Our target is an HxlR-type helix-turn-helix domain protein from Lactobacillaceae, and the stretch we work with, possibly one domain of it, reads: MQEDIRQKVKERIQSGDFDCAKELTMSMFMGKHKLFILWELRKGNPIHFNEFTRLIPNVSRKVLTNQLNELIQDNMIKKKDYDEGNVKRVSYELTQTGKTIMPILEAMYQWGENRIEELKISPNYQTNSSEN
The starting binder, a minibinder of 73 residues, reads: SRMEEELEEMRREMRRFVEEYGVNDQEREILEKFLEELQQSVEEGDEPLFRIVLELAFSFLEIAAAFLEEESQ

Predicted complex (target, then binder):
């Protein structure tokens, strides 16, 4: 099954259904949430599973688990035991391989921000939302 | 190899994209970063990294085309 990613992006641009181009980009690239997961991990801090459920609104635990497992299978992230006193938690962090794509993701993020700014000054950009 | 063939196809796709749409300096830098990572992953034999970067590159071209087509009305 092939997705028409170009058409989906055009529809979201025309409808204004996005917060910024990085969110649009992240949601469409690698199975909706993978790019966002990788992006949140770029700061170097491990992130616990339940924190991802808060960071990604409306994601089911099943979908999140599948996304994280696929990233582990691809050696982009790894599980890490995190011990805070008597509490043991499983968290996730980038592997060295996952870190190697961060320059590309950062560049795409900046590109997305610039493109959104260009759309906001375009005559065709939708501005009819209730004022904020 | 298969990765080498896919890298050459991506080079051709990027060339066609630039010819059809034109790219600004920022987009050119992004395309160059993609090619650099793809080339390095081929040389290192890192197929999981190669596959992820290749998928990102194809997706970037599609998303960029959508933005550029919306701007060119």
């Amino acid at each position: 099954m092939q997705e028409d990613i170009r058409q989906k992006v055009k529809e979201r641009i025309q409808s204004g259904d996005f917060d910024c181009a990085k969110e649009l980009t992240m949601s469409m690239f690698m199975g909706k949430h993978k790019l966002f997961i990788l992006w949140e991990l770029r700061k170097g801090n491990p992130i616990h599973f339940n924190e991802f459920t808060r960071l990604i609104p409306n994601v089911s635990r099943k979908v999140l688990t599948n996304q994280l497992n696929e990233l582990i299978q691809d050696n982009m992230i790894k599980k890490k035991d995190y011990d805070e006193g008597n509490v043991k938690r499983v968290s996730y962090e980038l592997t060295q391989t996952g870190k190697t794509i961060m320059p590309i993701l950062e560049a795409m993020y900046q590109w997305g921000e610039n493109r959104i700014e260009e759309l906001k000054i375009s005559p065709n950009y939708q501005t009819n939302s209730s004022e904020n | 190899s298969r990765m080498e063939e896919e890298l050459e196809e991506m080079r051709r796709e990027m060339r066609r994209f630039v010819e059809e749409y034109g790219v600004n300096d920022q987009e050119r830098e992004i395309l160059e970063k993609f090619l650099e990572e793809l080339q390095q992953s081929v040389e290192e034999g890192d197929e999981p990294l190669f596959r992820i970067v290749l998928e990102l590159a194809f997706s970037f071209l599609e998303i960029a085309a959508a933005f550029l087509e919306e701007e060119s009305q």

The site is mostly helical. On the target, Val9, Met28, Phe29, Ile104, Met108 and Trp111 offer a greasy, partly aromatic surface, and Arg6, Lys10 and Arg115 add positive charge. The binder meets it mainly with helices 2 and 3. Every structure and every outcome here is computed, and no experiment has yet checked any of it. I call the best design so far the reference, and each candidate is built on it.

The first candidate combines D46G, in a loop, with F60L, on helix 3. It is likely to bind the target far less avidly than the reference. The binder's Phe60 rests on the target's Met108 and Trp111, and Leu60 still reaches both. Gly46 loses only a marginal touch on Thr97. The missing aromatic ring beside Trp111 may be what costs us, though the pair cannot prove it. The reference stays.

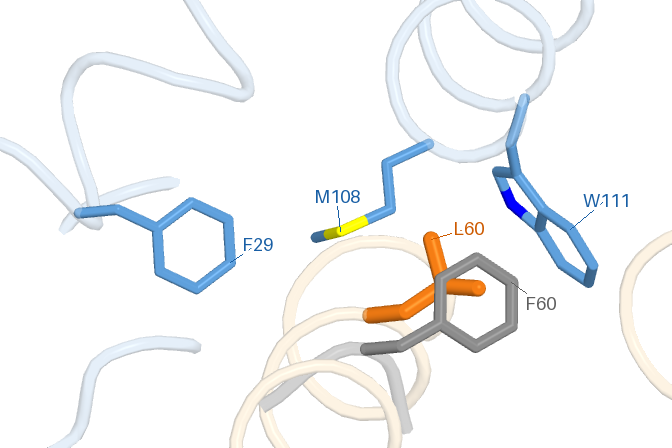
Close-up of F60L, with the old side chain in gray, the new one in orange, and the target's Phe29, Met108 and Trp111 in blue. Here and below, any dashes link polar atoms that lie close in one sampled model; the text goes by what most predictions agree on, which may be fewer bonds.

Next, I63V on helix 3 and Q73I at the chain's end. Together they are predicted to be roughly binding-neutral. Val63 keeps the target's Val9, Met28, Phe29 and Trp111 but lets go of Ile5. Residue 73 had only a fleeting touch on Asn124, now gone. Valine is slightly smaller but just as greasy, which probably explains the small effect. Neither edit is carried forward.

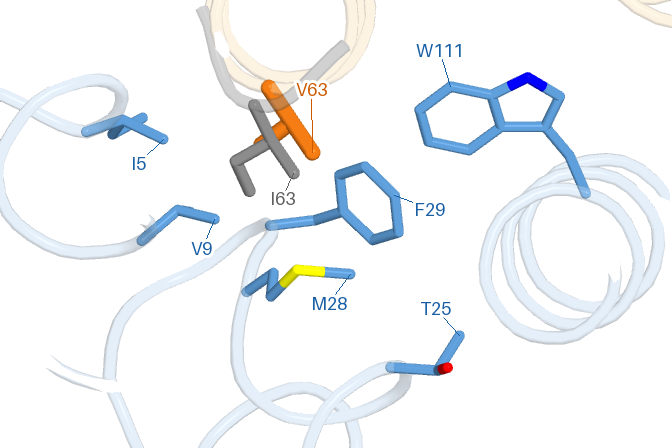
I63V in close-up, with the target's Ile5, Val9, Thr25, Met28, Phe29 and Trp111.

The following candidate brings L56Y and E62W, both on helix 3. Its binding is predicted to resemble that of the reference. Tyr56 keeps Leu105 and adds Ile101 and Met108. Trp62 gives up Glu62's salt bridge with Arg6 and its contact with Ile5, touching Gln2, Glu3 and Arg6 instead. Perhaps the added contact offsets the lost charge pairing. The reference holds.

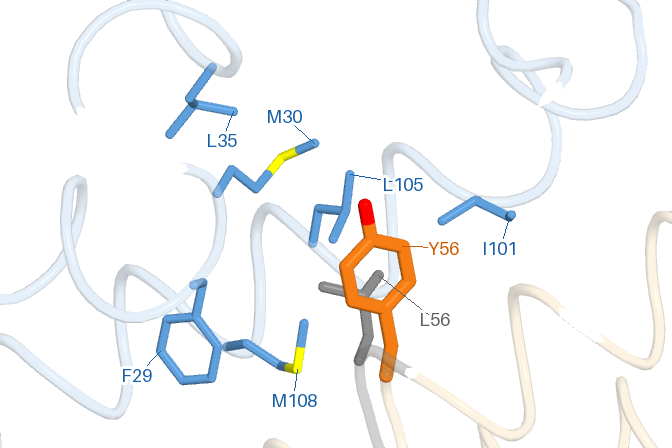
L56Y in close-up, with the target's Phe29, Met30, Leu35, Ile101, Leu105 and Met108.

Now L49E with F67M, again on helix 3. This pair is predicted to weaken binding to the target severely. In the reference, Leu49 sits against Thr97, and Phe67 lies among Val9, Ile13, Trp111, Arg115 and Leu119. The model cannot place the variant reliably, so its new contacts are unreadable. Losing Phe67's ring is one plausible cause, and a charge at position 49 is another. We keep the reference.

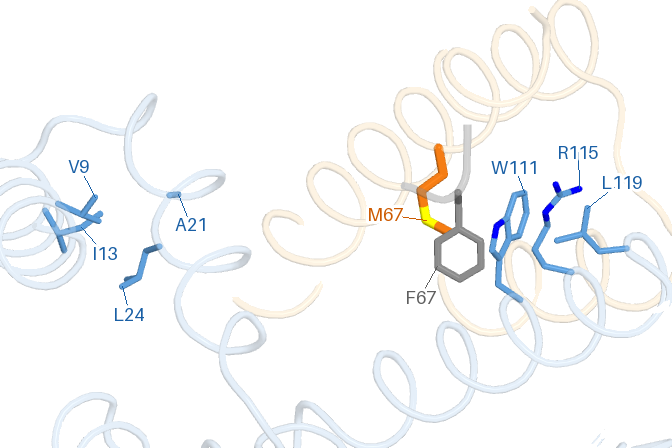
F67M in close-up, with the target's Val9, Ile13, Ala21, Leu24, Trp111, Arg115 and Leu119.

Two changes are made to the binder: E27K on helix 2 and A65R on helix 3. The predicted outcome for binding is a steep decline. Glu27 normally hydrogen-bonds to Trp111 and forms a salt bridge with Arg115, while Ala65 rests on Arg6. The variant settles into no dependable position. Both edits put positive charge where the target already has an arginine, so repulsion is a reasonable suspicion. The reference is unchanged.

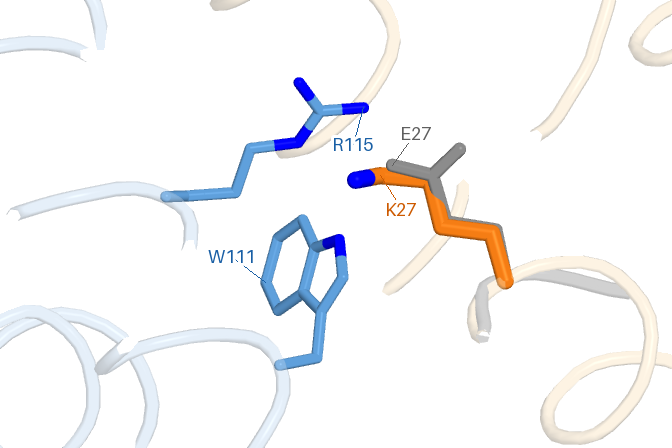
E27K laid onto the earlier design's pose, with the target's Trp111 and Arg115.

Here F34D, on helix 2, joins I63V, which we have met before. Against the reference, the pair is predicted to leave us a far poorer binder. Phe34 covers the target's Ile104 and Met108, and we get no trustworthy view of what Asp34 does. Since I63V looked harmless beside Q73I, suspicion falls on F34D, which sets a charge against greasy side chains. The reference remains.

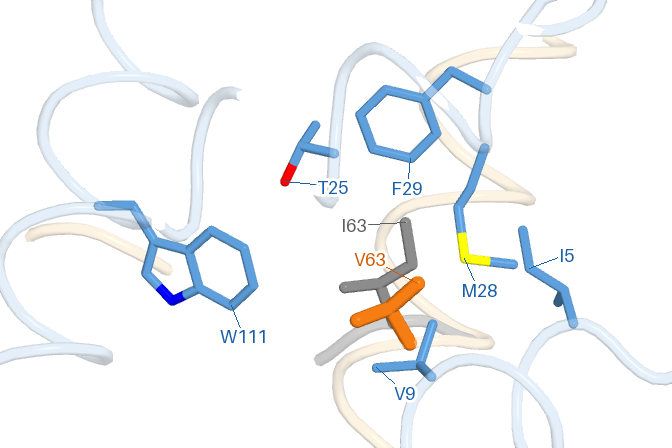
I63V laid onto the earlier design's pose, with the target's Ile5, Val9, Thr25, Met28, Phe29 and Trp111.

E27K returns, this time with L49F on helix 3. The variant is likely to bind the target far less avidly than the reference. Again the predicted placement is too uncertain to read. At stake are Glu27's links to Trp111 and Arg115, and Leu49's contact with Thr97. Positive charge near Arg115 would fit both E27K results, but the larger Phe49 could contribute. Nothing is carried forward.

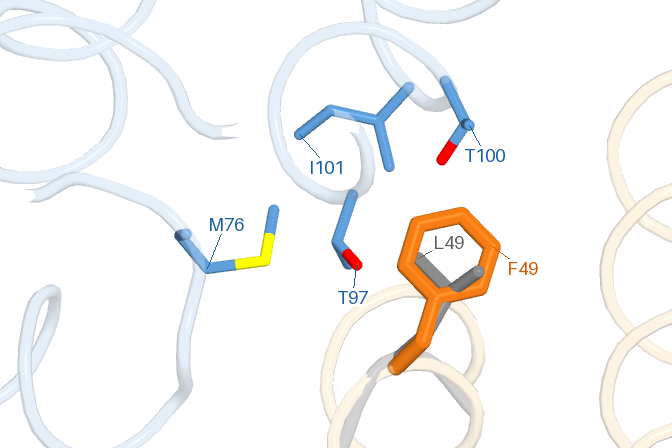
L49F laid onto the earlier design's pose, with the target's Met76, Thr97, Thr100 and Ile101.

The next candidate carries K33E on helix 2 and E69R on helix 3. It is predicted to be a heavy loss for binding. Lys33 lies along Ala107, and Glu69 forms salt bridges with the target's Arg6 and Lys10. The variant's own contacts can't be resolved. Arg69 would swap that attraction for repulsion, a likely contributor, although K33E is never tested apart from it. The reference stands.

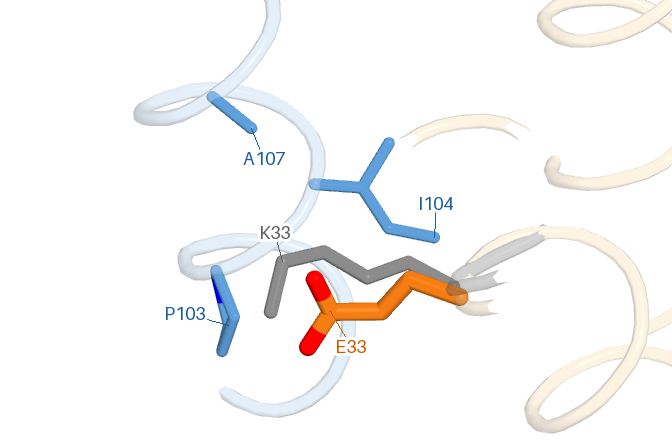
K33E laid onto the earlier design's pose, with the target's Pro103, Ile104 and Ala107.

Then I30F, on helix 2, with A64L, on helix 3. Binding is predicted to trail that of the reference by a wide margin. Ile30 touches Ala107, Met108 and Trp111, and Ala64 also meets Trp111. No reliable arrangement emerges for the variant. Both new side chains are bulkier, so crowding around Trp111 is possible. We go on with the same reference.

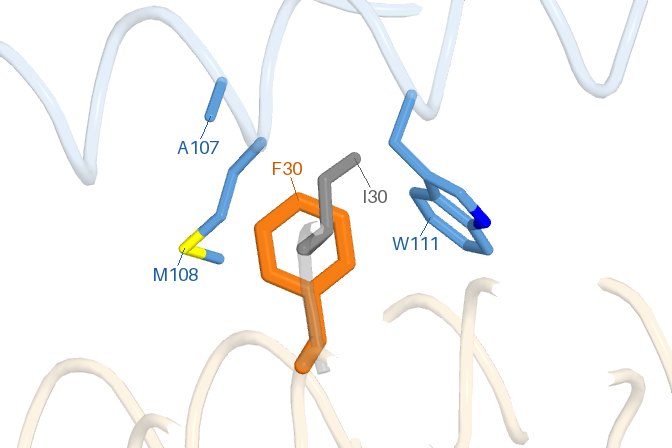
I30F in close-up, with the target's Ala107, Met108 and Trp111.

L49T and F60M come next, both on helix 3. They are predicted to weaken binding to the target greatly. Met60 keeps Trp111 but trades Met108 for Phe29. Thr49 merely grazes Thr97, Thr100 and Ile101. Nearby, Ile30 loses Met108 and Ile63 loses Ile5. As with F60L, a lost ring at position 60 may matter, but L49T shares the blame. The reference stays put.

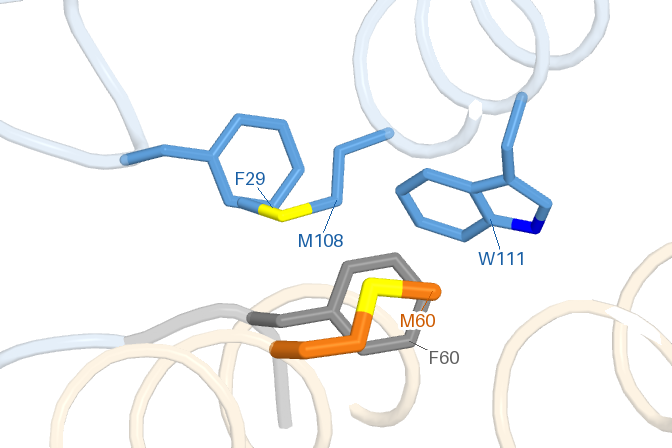
F60M in close-up, with the target's Phe29, Met108 and Trp111.

Two more changes are made to the binder: D46L in the loop and F67Y on helix 3. The predicted outcome for binding is an improvement. Tyr67 keeps Val9, Ile13, Trp111 and Leu119, adds Leu24 and Ile116, and drops Arg115. Leu46 makes no lasting contact. Elsewhere, Glu37 gains a hydrogen bond to Thr100. Tyrosine preserves the aromatic ring, which probably helps, though the pair leaves the credit unassigned. Both edits are carried forward in a new reference.

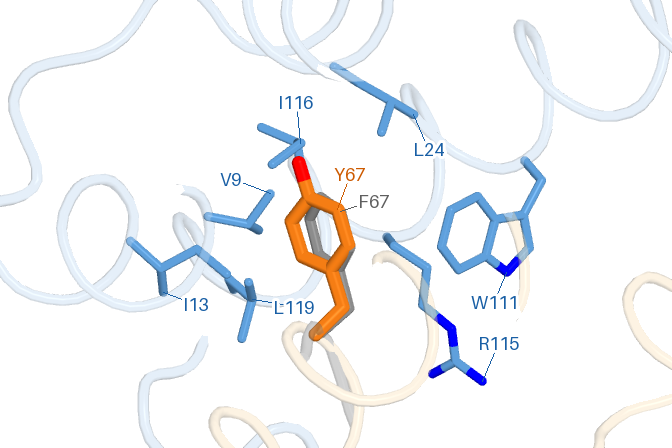
F67Y in close-up, with the target's Val9, Ile13, Leu24, Trp111, Arg115, Ile116 and Leu119.

On that background we try I30N, on helix 2, and L68E, on helix 3. Against the reference, they are predicted to leave a far poorer binder. Ile30 again has Ala107, Met108 and Trp111 to cover, whereas Leu68 has only a slight touch on Arg115. The variant's pose is unresolved. A polar side chain at position 30 suits those greasy neighbors poorly, a likely but unisolated cause. The reference is kept.

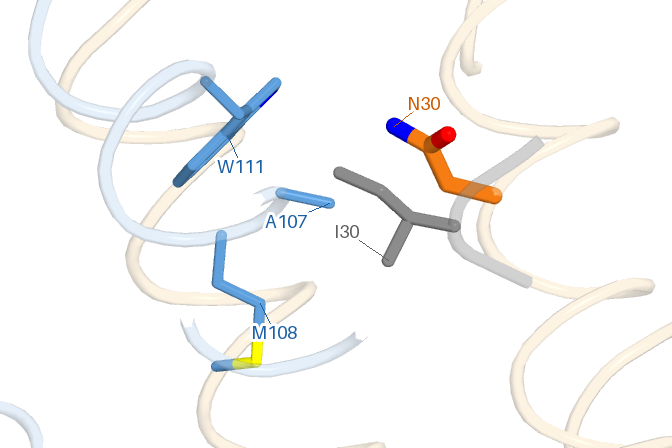
I30N laid onto the earlier design's pose, with the target's Ala107, Met108 and Trp111.

Now Q26N, on helix 2, with A66F, on helix 3. This variant is likely to bind the target less avidly than the reference. Gln26 lies against Trp111 and hydrogen-bonds to Asn114; Asn26 only skims Trp111, and the hydrogen bond is gone. Phe66 keeps Val9 and gains Ile13, but loses Arg6 and Lys10. Asparagine's shorter reach may be part of the problem. Neither edit stays.

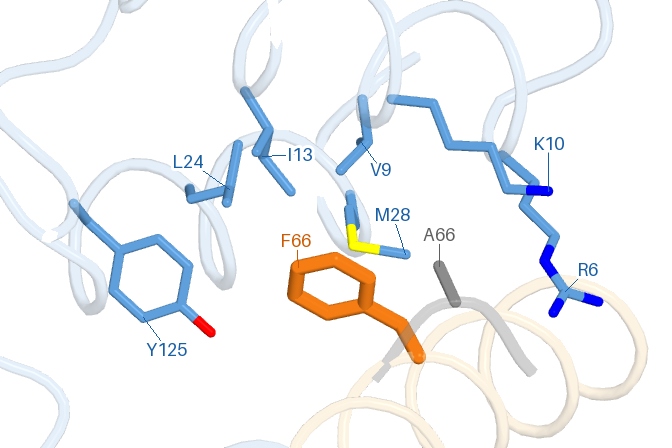
A66F in close-up, with the target's Arg6, Val9, Lys10, Ile13, Leu24, Met28 and Tyr125.

K33I on helix 2 and E62K on helix 3 follow. Together they are predicted to be a loss for binding. Ile33 holds Ile104 but loses Ala107. Lys62 still touches Arg6 and adds Ile5, yet it sets positive charge beside positive charge, a plausible penalty that the neutral Trp62 avoids. Glu37's hydrogen bond to Thr100 also disappears. The reference is untouched.

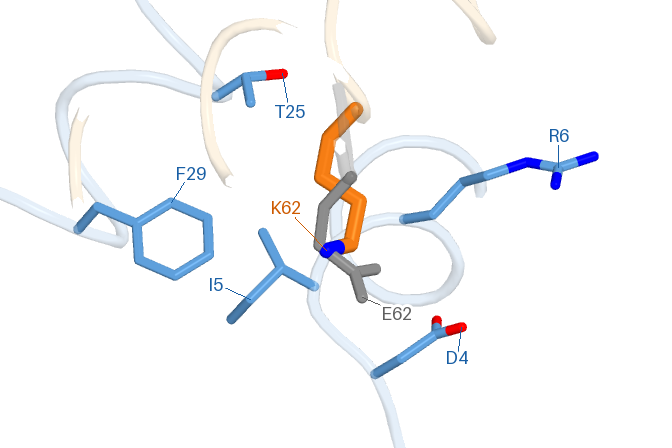
E62K in close-up, with the target's Asp4, Ile5, Arg6, Thr25 and Phe29.

The next pair is E37L, on helix 2, and I52M, on helix 3. Binding is predicted to surpass that of the reference. Leu37 gives up the hydrogen bond but still contacts Thr100 and Ile104. Met52 keeps Leu38 and Met76 and adds Leu35 and Ile101, while Val53 also picks up Ile101. More greasy contact probably outweighs the lost hydrogen bond, but we can't divide the credit. Both edits join the reference.

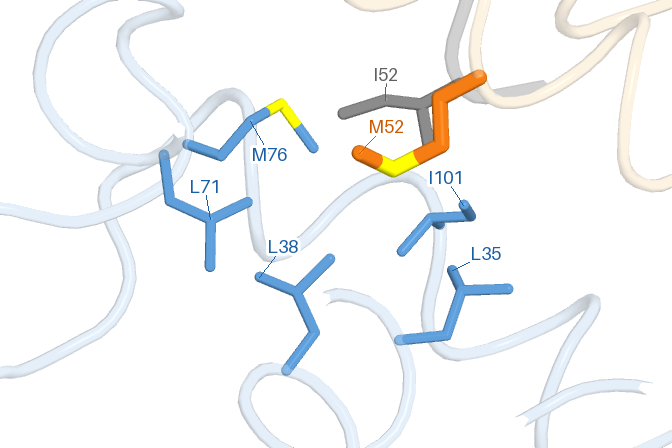
I52M in close-up, with the target's Leu35, Leu38, Leu71, Met76 and Ile101.

I30F comes back, now with I63L on helix 3. The pair is predicted to weaken binding to the target severely. Phe30 gains Ile104 but loses Trp111. Leu63 holds Val9 and Trp111 and reaches Thr25, but loses Ile5, Met28 and Phe29. Lys33 loses Ile104 and Ala107 too. A bulky ring at position 30 may disturb its neighbors. We return to the reference.

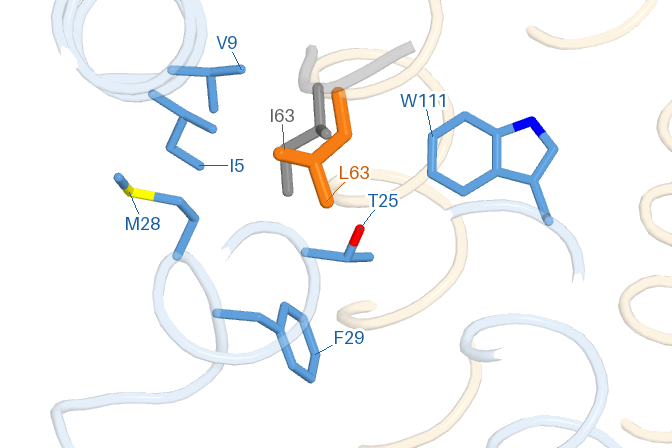
I63L in close-up, with the target's Ile5, Val9, Thr25, Met28, Phe29 and Trp111.

One more pair of changes is made to the binder: N24L in a loop and E55I on helix 3. The predicted outcome for binding is a decline. Leu24 grazes Arg115 just as Asn24 did. Ile55 loses a faint contact with Lys32, and with it a negative charge near a positive one. Met52 also loses Leu35, Leu38 and Ile101, and the contacts don't show which edit is responsible. The reference stands.

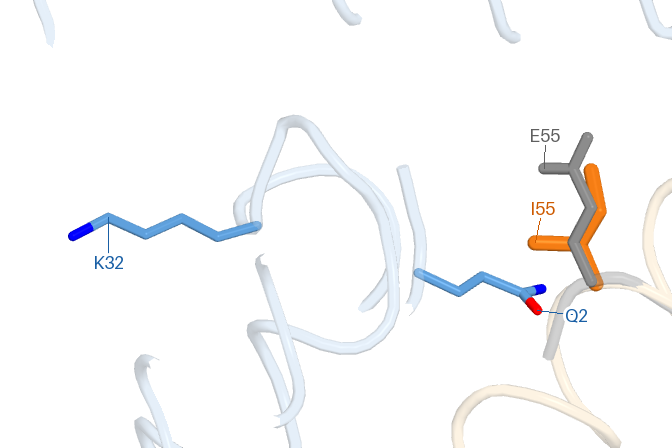
E55I in close-up, with the target's Gln2 and Lys32.

That leaves the reference with D46L, F67Y, E37L and I52M as the best design overall, predicted to bind far better than the start: SRMEEELEEMRREMRRFVEEYGVNDQEREILEKFLELLQQSVEEGLEPLFRMVLELAFSFLEIAAAYLEEESQ

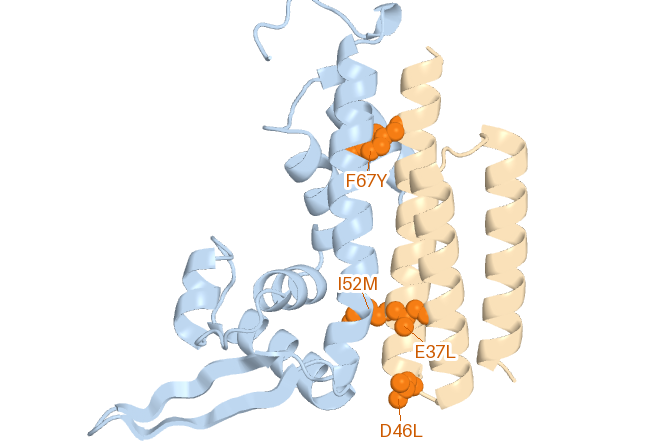
The whole final complex, with the target in pale blue, the binder in pale orange, and the side chains that differ from the start as orange spheres.

So what does this target want from a binder? The predictions favor an aromatic side chain at position 60, against Met108 and Trp111, and at 67, among Val9, Ile13 and Trp111. In the final model Tyr67 also hydrogen-bonds to Thr25. They favor isoleucine at 30, since every pair that changes it fares far worse. Position 63 wants a greasy side chain: valine looks acceptable, while leucine is doubtful, having been tried only beside I30F. Leu37 and Met52 look good together near Thr100, Ile104 and Ile101. Keep Phe34 and Leu49 as well, though no edit there is tested alone.

Around that core, charge should complement the target. The models favor acids at 27 and 69, facing Arg115, Arg6 and Lys10. At 62 an acid suits Arg6, and tryptophan seems tolerable, but lysine looks risky. Gln26 and Lys33 are best left alone on present evidence. Avoid, above all, positive charge beside the target's arginines and polar or charged groups against its greasy surface. Because the edits came in pairs, treat these as leanings to test one at a time.